# Mutating a minibinder against a streptococcal HAD superfamily hydrolase

The target was a HAD superfamily hydrolase from Streptococcus, or possibly one domain of it.

Target sequence: MRDIKLIVSDIDGTVLDKEHQLDSRLRADLEKLSQQEIPFCLASARSPLGIHPIQEELGLQAPLVAYNGALIGQFQDQTFDILHDIPIQAQDVERLVYLIEENFPEIAIGIYAGKDWHVAERNQWIDLEANITGEIPILTTFKSFLAEKIPVHKFLLIGEEKDIAHLLAFLQEEDFPETAFYLSKANYLEITNRSVSKAHALEILAAIYGLSLEQTLAFGDHFNDLPMLQAAGIGVAMGNAPQAVQDAADQVTADNSQNGVSLYLENFLLADTL

Starting binder sequence: SLKEKITEYLEKAGFTPEEVEKFFAQMKLQAKSGQDNVYEFFDFGFSEEIQEKLDKALDDPEAFKLIKEYFEELR

Co-folded model of the target and the binder:
């Protein structure tokens, strides 16, 4: 077995099944990994506040990767300490707010800065997202928000599909060489710094621990995990992953509904302690 | 061309001509976004039916390679 010293895992479709049920054995297995001093870090598109309840249920104290790598930090009790971040450039944040408010007033703007979700108003789109995530946004005026010069890690823009498509096309004609725009749904546009990725976050985590990538293991279940799985010393695809993801990974474990993460850990990392 | 070869794989996987047109239109729209967007594009929320057809097409290593190459060409 390769000498693994750091594990990074996606959440949705990996440690959570489609019914949002956790791998039932994982908490006990993670306690054993902690005794071996092997950190297990969750990585997700979610905010730190969206990830933290899952960490608590799993008994994890390790760093987390939020916003697909834009923010890496750690909860100490109720305080969130930032270890590394890749914010959107401040001039791009101001320009994005200006352009979107002026040209697309029907699109809801969500701004994620550190652990906090900021909005100008509650409307159907913000309420939809709040119901999906269980997160509560902070109301602000974006004029006062921008004046505080807080680093911004992600935009979430929600609206009608055709309005979002027009917004994406509009922003692509504007010059934003240091930002990335991607659709997570037809009516959801997400914006991060161009250099943000789960693969880059894995590199940063390894460096924080003084490790090489060869000493890392990653779990994932979809195409957006694939760069991370390929960068890791061992990339493990879930059995529920698309076949192309399974074929490109180093190894495949059981389906998430069959505790694939726990089964892999028990068979390959914890076998001597069981 | 890459587009013609990709079209053959998509049709083999069950895409209708209309679905092929939507696939390339969406790919063009997303390719200019500036990061590892090909993987976000593969995970983009097409209908469940289209997503199943895409996953099937991508099981062919050549199709997977050609789609990635074309996506990069559009960037």
């Amino acid at each position: 077995m390769r000498d693994i010293k750091l594990i990074v895992s996606d959440i949705d479709g990996t440690v959570l099944d489609k019914e949002h049920q956790l791998d039932s054995r994982l908490r006990a297995d993670l306690e054993k990994l902690s005794q071996q001093e092997i950190p297990f870090c969750l990585a997700s598109a979610r905010s730190p506040l969206g990830i933290h309840p899952i960490q608590e249920e799993l008994g994890l104290q390790a760093p987390l990767v939020a916003y697909n790598g834009a923010l890496i930090g750690q909860f100490q009790d109720q305080t969130f300490d930032i270890l590394h971040d890749i914010p959107i450039q401040a001039q791009d944040v101001e320009r994005l707010v200006y352009l979107i408010e002026e040209n697309f007033p029907e699109i809801a703007i969500g701004i994620y800065a550190g652990k906090d979700w900021h909005v100008a108003e509650r409307n159907q789109w913000i309420d939809l997202e709040a119901n999906i995530t269980g997160e509560i946004p902070i109301l602000t005026t974006f004029k006062s928000f921008l004046a505080e010069k807080i680093p911004v890690h992600k935009f979430l823009l929600i609206g009608e599909e055709k309005d979002i498509a027009h917004l994406l096309a509009f922003l692509q004609e504007e010059d934003f060489p240091e930002t990335a725009f991607y659709l997570s749904k037809a009516n959801y546009l997400e914006i991060t710094n161009r250099s943000v990725s789960k693969a880059h976050a894995l590199e940063i985590l390894a460096a924080i621990y003084g490790l090489s990538l060869e000493q890392t293991l990653a779990f994932g279940d979809h195409f957006n995990d694939l760069p991370m799985l390929q960068a890791a010393g061992i990339g493990v695809a879930m059995g529920n992953a698309p076949q192309a993801v399974q074929d490109a990974a180093d190894q495949v474990t059981a389906d998430n509904s069959q505790n694939g993460v726990s089964l892999y850990l028990e068979n390959f990392l914890l076998a001597d302690t069981l | 061309s890459l587009k013609e070869k990709i079209t053959e794989y998509l049709e083999k996987a069950g895409f209708t001509p209309e679905e092929v047109e939507k696939f390339f239109a969406q790919m063009k729209l997303q390719a200019k976004s500036g990061q590892d967007n090909v993987y976000e594009f593969f995970d983009f929320g097409f209908s469940e039916e289209i997503q199943e057809k895409l996953d099937k097409a991508l099981d062919d290593p050549e199709a997977f390679k050609l789609i990635k190459e074309y996506f990069e060409e559009l960037r």

All structures and outcomes were computed from models of the interface, not measured by experiment.

## Step 1: E40M+D43S

Predicted binding after E40M+D43S was better than that of the starting design. In the binder's third helix, Ser43 kept the hydrogen bonds that Asp43 had made to target His222 and the backbone of Phe223 and Asn224, and added one to the Asn224 side chain. Met40, like the glutamate, lay against target Tyr182, while binder Phe44 shifted from target Leu183 and Ala186 to Tyr182 and Asn224. This patch may prefer uncharged side chains. Both mutations were carried forward.

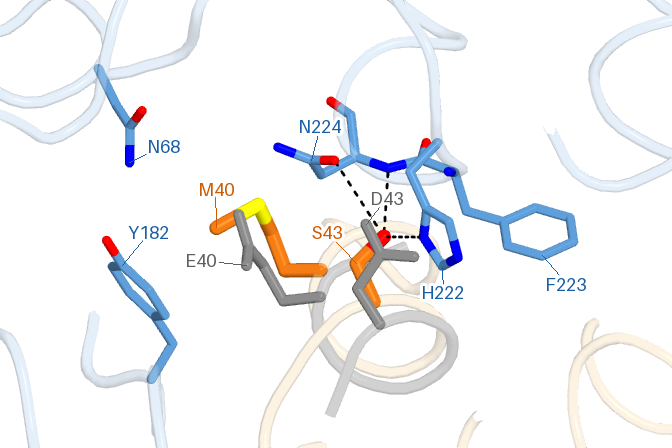
D43S and E40M near target Tyr182, His222, Phe223 and Asn224, with old side chains gray, new ones orange and target residues blue. In every panel, a dashed line is a polar contact in that particular model; the text follows the consensus of the predictions, so the two can differ.

## Step 2: Q35M+D55L

Binding was modelled for Q35M+D55L, which weakened it relative to the best design so far. In the binder's fourth helix, Asp55 had hydrogen-bonded to target His222 and rested against Pro242; leucine, whose side chain cannot form that bond, met target Phe223 instead. Binder loop residue 35 only grazed the target in either form, making the lost polar contact the likelier cause.

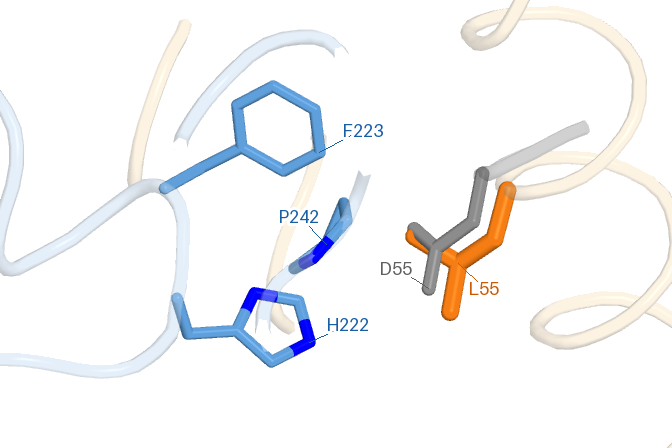
D55L beside target His222, Phe223 and Pro242.

## Step 3: Q35W+Y39V+Q51D

When Q35W+Y39V+Q51D was put into the binder, predicted affinity fell sharply. The complex could not be modelled reliably, leaving only the old contacts as clues. Binder Gln35 and Gln51 had been peripheral, whereas Tyr39 in the third helix had covered target Phe223, Leu226 and Pro227. Valine was plausibly too short for that hydrophobic patch.

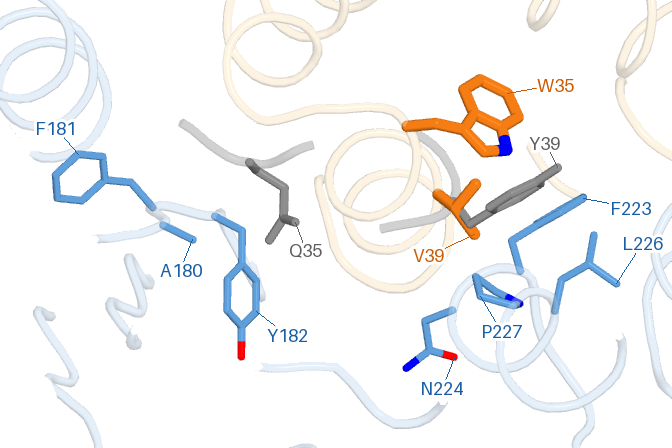
Y39V and Q35W with target residues including Tyr182, Phe223, Leu226 and Pro227.

## Step 4: K32E+S33N+R75E

The mutant K32E+S33N+R75E showed diminished binding in the prediction. In the binder's second helix, Ser33 had packed against target Phe181 and hydrogen-bonded to its backbone. The larger Asn33 lay against target Leu168 and Gln172 instead, and Glu32 lost most of the lysine's contact with Gln172. Binder Glu75 removed a positive charge near target Arg194, but any benefit was apparently outweighed.

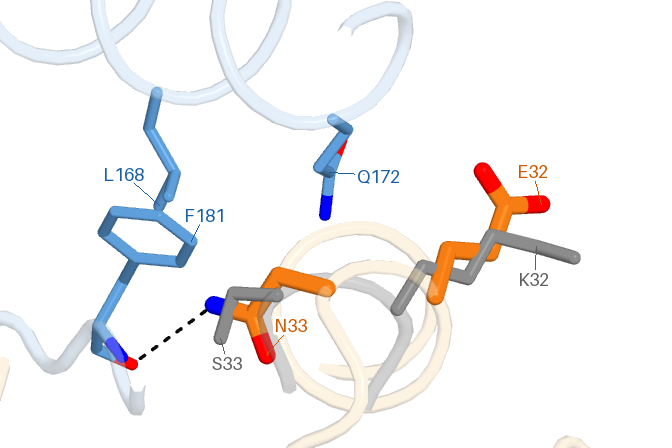
S33N and K32E beside target Leu168, Gln172 and Phe181.

## Step 5: F42Y+F64W

Predicted binding after F42Y+F64W was far worse than that of the best design so far, and no dependable binding mode emerged. Binder Phe42 and Phe64, from the third and fifth helices, had both pressed against target Phe223. An added hydroxyl or a larger ring may have crowded this nonpolar cluster, although the two effects could not be separated.

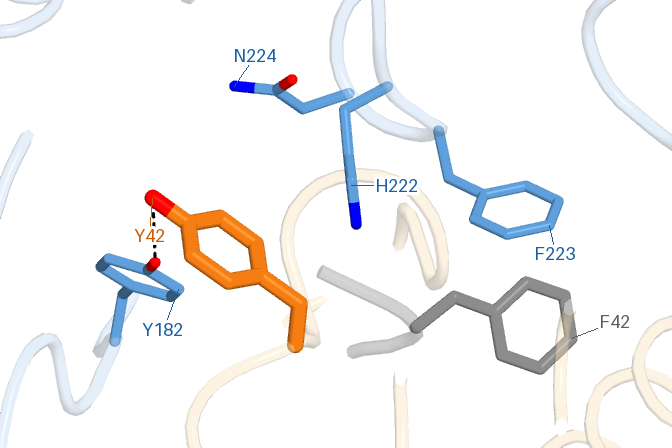
F42Y with target Tyr182, His222, Phe223 and Asn224.

## Step 6: L2K+A25E+Q30E

Binding was computed for L2K+A25E+Q30E, which neither helped nor hurt it. Binder positions 2 and 25, in the first and second helices, had no lasting target contact before or after. Residue 30 only brushed target Leu183 in either form, so the new charges probably had little to act on. The mutations were not kept.

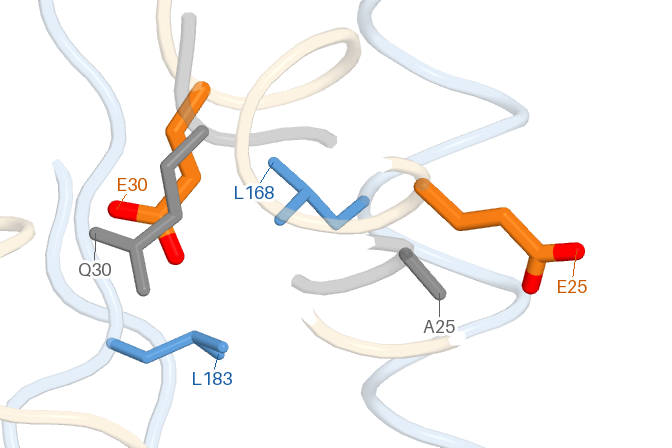
Q30E and A25E with target Leu168 and Leu183.

## Step 7: K28F+L29T

With K28F+L29T in the binder's second helix, predicted affinity fell. Leu29 had spanned target Leu168 and Ala169, whereas the shorter, more polar threonine reached only Leu168 of the two. Binder Ser33 also traded a hydrogen bond to the backbone of target Phe181 for one to Gln172. Binder residue 28 stayed off the interface, pointing to poorer hydrophobic packing at position 29.

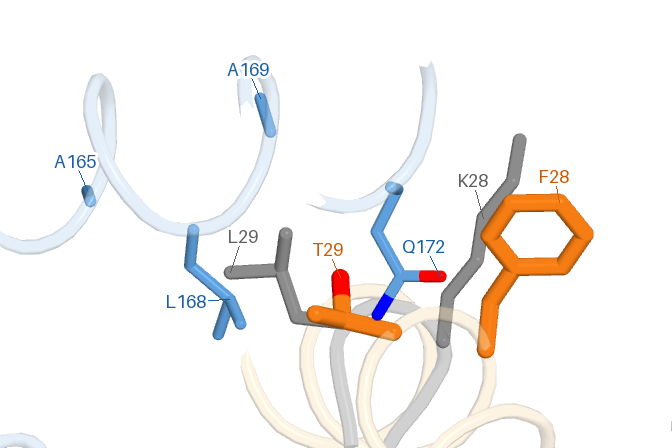
L29T and K28F with target Ala165, Leu168, Ala169 and Gln172.

## Step 8: Q26Y+D55L

In the mutant Q26Y+D55L, modelled binding was diminished. Tyr26, in the binder's second helix, gained a hydrogen bond to target Glu161 and contact with Leu183. However, Leu55 again gave up the bond to target His222, and binder Ser33 and Ser43 each lost a hydrogen bond to the target backbone. The resemblance to step 2 implicated D55L without isolating it.

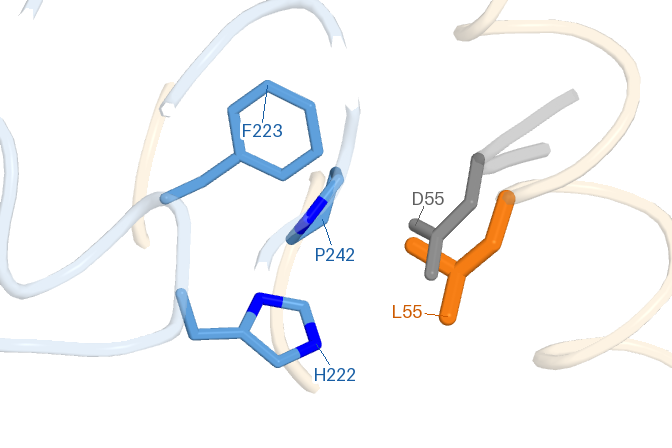
D55L with target His222, Phe223 and Pro242.

## Step 9: K22N+L58M

After K22N+L58M, computed binding was much worse than that of the best design so far. Lys22, in the binder's second helix, had formed a salt bridge with target Glu161, which the neutral asparagine lost. Met58 in the fourth helix still met target Phe223, but binder Leu29, Ser43 and Phe44 all changed contacts. Either the missing charge or the altered shape could have been responsible.

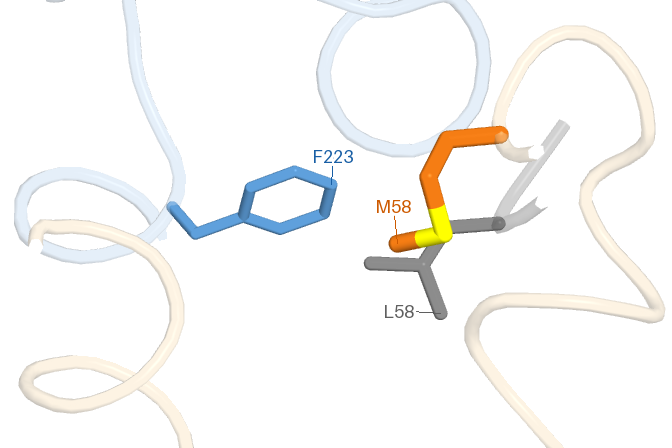
L58M beside target Phe223.

## Step 10: K28Y+Q30W+D59H

Binding was modelled for K28Y+Q30W+D59H, which hurt it severely and left the binder's placement uncertain. Asp59, in the binder's fourth helix, had hydrogen-bonded to the backbone of target Gln243, while Lys28 and Gln30 had made little or no contact. Losing the aspartate or adding aromatic bulk might explain the result.

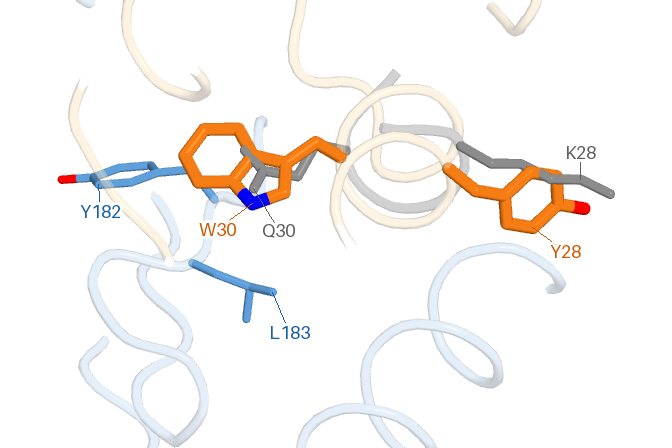
Q30W and K28Y with target Tyr182 and Leu183.

## Step 11: K32L+G45W

When K32L+G45W was introduced, predicted affinity dropped steeply. Binder Leu32 retained little of the lysine's packing against target Gln172. Binder Gly45 had sat in a loop skimming the target from Leu183 to Ala186, and tryptophan found no stable partner there. Binder Ser33 and Ser43 both lost hydrogen bonds to the target backbone, perhaps because the loop needed glycine's small size or flexibility.

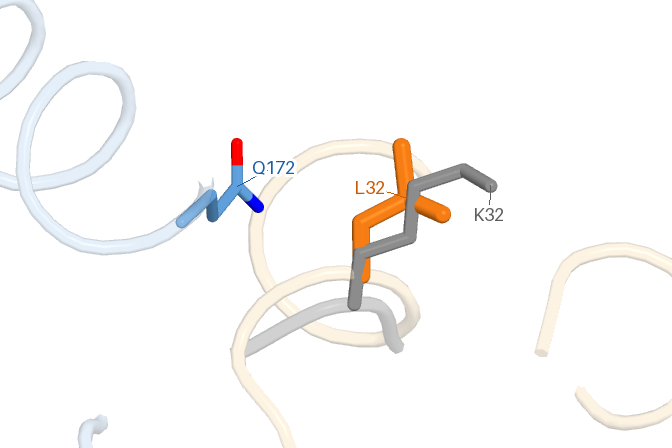
K32L beside target Gln172.

## Step 12: T16S+Q26R+F46W

The mutant T16S+Q26R+F46W had enhanced predicted binding and became the best design so far. Binder Arg26 packed against target Leu183, which glutamine had hardly reached, and binder Ser43 gained packing against target His222. Binder loop residues 16 and 46 made no persistent contact in either form. Arginine's long side chain may have helped, but Tyr26 had also reached Leu183 in step 8, where it accompanied D55L and the design fared worse. All three mutations were carried forward.

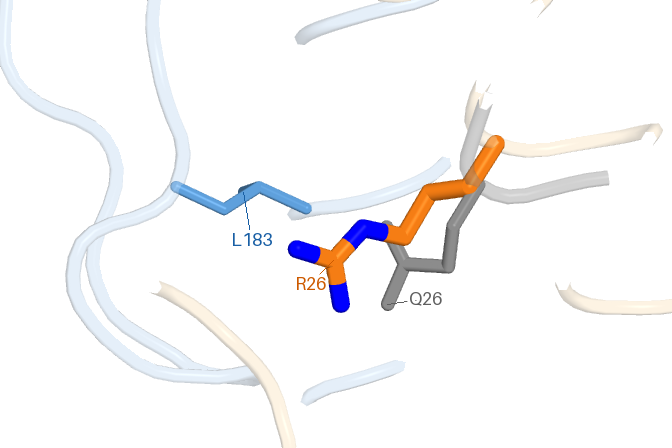
Q26R beside target Leu183.

## Step 13: Q30E+F64L

Predicted binding after Q30E+F64L was on par with that of the best design so far. Binder Glu30 remained peripheral, and Leu64 only grazed target Phe223, against which phenylalanine had packed. Position 64 therefore seemed to tolerate a smaller hydrophobic residue. Neither mutation was retained.

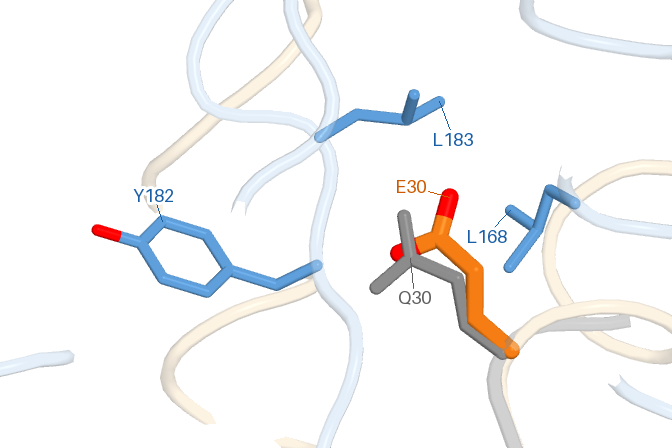
Q30E with target Leu168, Tyr182 and Leu183.

## Step 14: M40E+W46Q

Binding was computed for M40E+W46Q, which hurt it greatly. The restored binder Glu40 made only glancing contact with target Tyr182, and binder Ser33 lost its packing against target Phe181. Gln46 merely brushed target Ala186. This suggested that methionine suited the aromatic surface better than a carboxylate did, although Trp46 might also have supported the binder's loop.

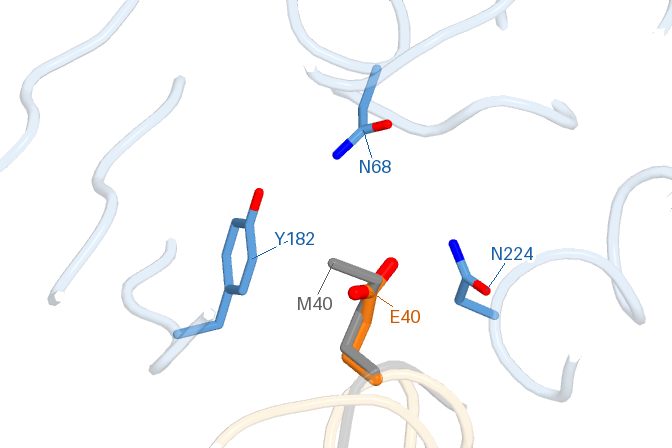
M40E with target Asn68, Tyr182 and Asn224.

## Step 15: K12E+Q30E+D60N

When K12E+Q30E+D60N was put into the binder, predicted affinity held. Binder positions 12, in the first helix, and 60, in a loop, stayed off the interface, and Glu30 again sat at its edge near target Leu168 and Leu183. Charge appeared to matter little at these sites, and the mutations were not adopted.

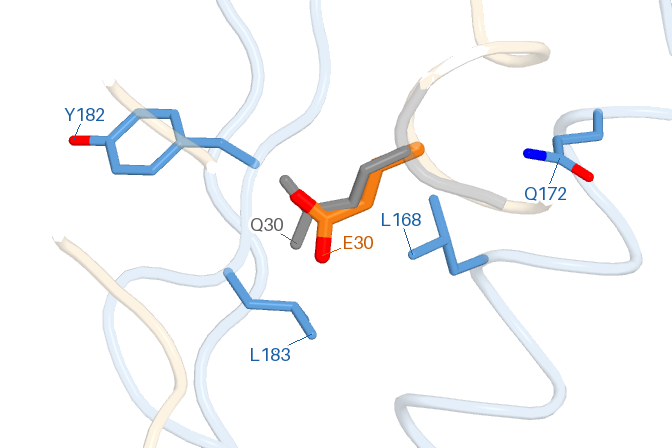
Q30E with target Leu168, Gln172, Tyr182 and Leu183.

## Step 16: E48F+D59R

In the mutant E48F+D59R, modelled binding was greatly diminished. Both sites lay in the binder's fourth helix, but only residue 59 engaged the target. Aspartate had hydrogen-bonded to the backbone of target Gln243 and Ala244; arginine kept only the packing against Gln243, probably because its side chain cannot accept such bonds. Binder Ser43 and Asp55 also lost their bonds to target Asn224 and His222, respectively.

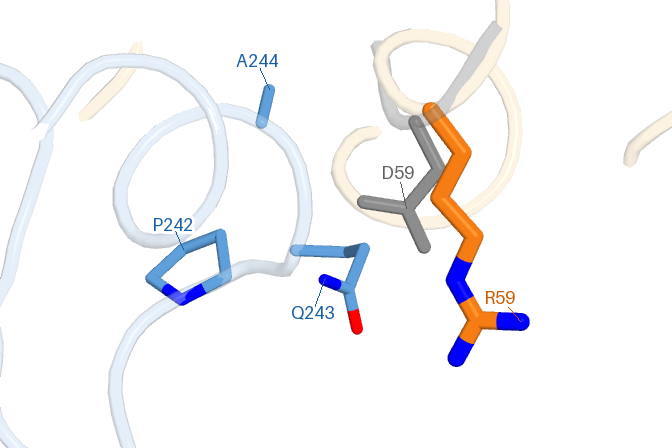
D59R beside target Pro242, Gln243 and Ala244.

## The resulting design: T16S+Q26R+E40M+D43S+F46W

The best design overall combined steps 1 and 12 and was predicted to bind far better than the start, with a confidently modelled interface.

Final sequence: SLKEKITEYLEKAGFSPEEVEKFFARMKLQAKSGQDNVYMFFSFGWSEEIQEKLDKALDDPEAFKLIKEYFEELR

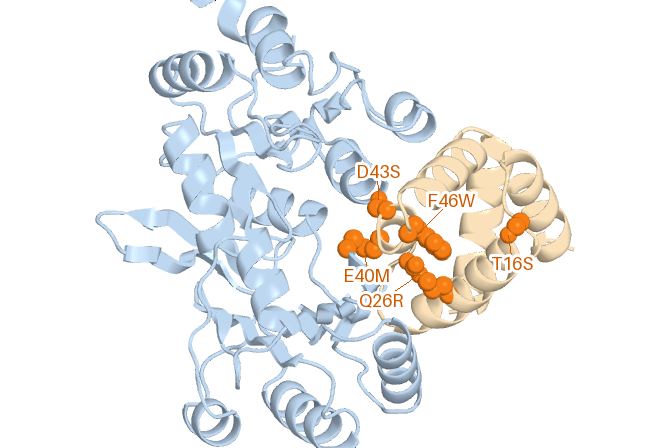
The whole final complex, with the target pale blue, the binder pale orange and side chains that differ from the start as orange spheres.

## What this target wants from a binder

The predictions favored hydrophobic side chains around target Phe223, supplied by binder Tyr39, Phe42, Leu58 and Phe64, with leucine tolerated at 64. Beside this cluster, they favored short hydrogen-bonding residues: binder Ser43 for target His222 to Asn224, Asp55 for His222, and Asp59 for the backbone of Gln243 and Ala244.

Elsewhere, the preferred design placed binder Leu29 on target Leu168 and Ala169, a small Ser33 on Phe181, nonpolar Met40 and Phe44 on Tyr182, and a long Arg26 on Leu183.

Because mutations came in groups, individual roles remained inferences. With that caution, the predictions argued against replacing binder Asp55 or Asp59, shortening Leu29 or Tyr39, enlarging Ser33, Phe42, Gly45 or Phe64, and removing Lys22 or Lys32.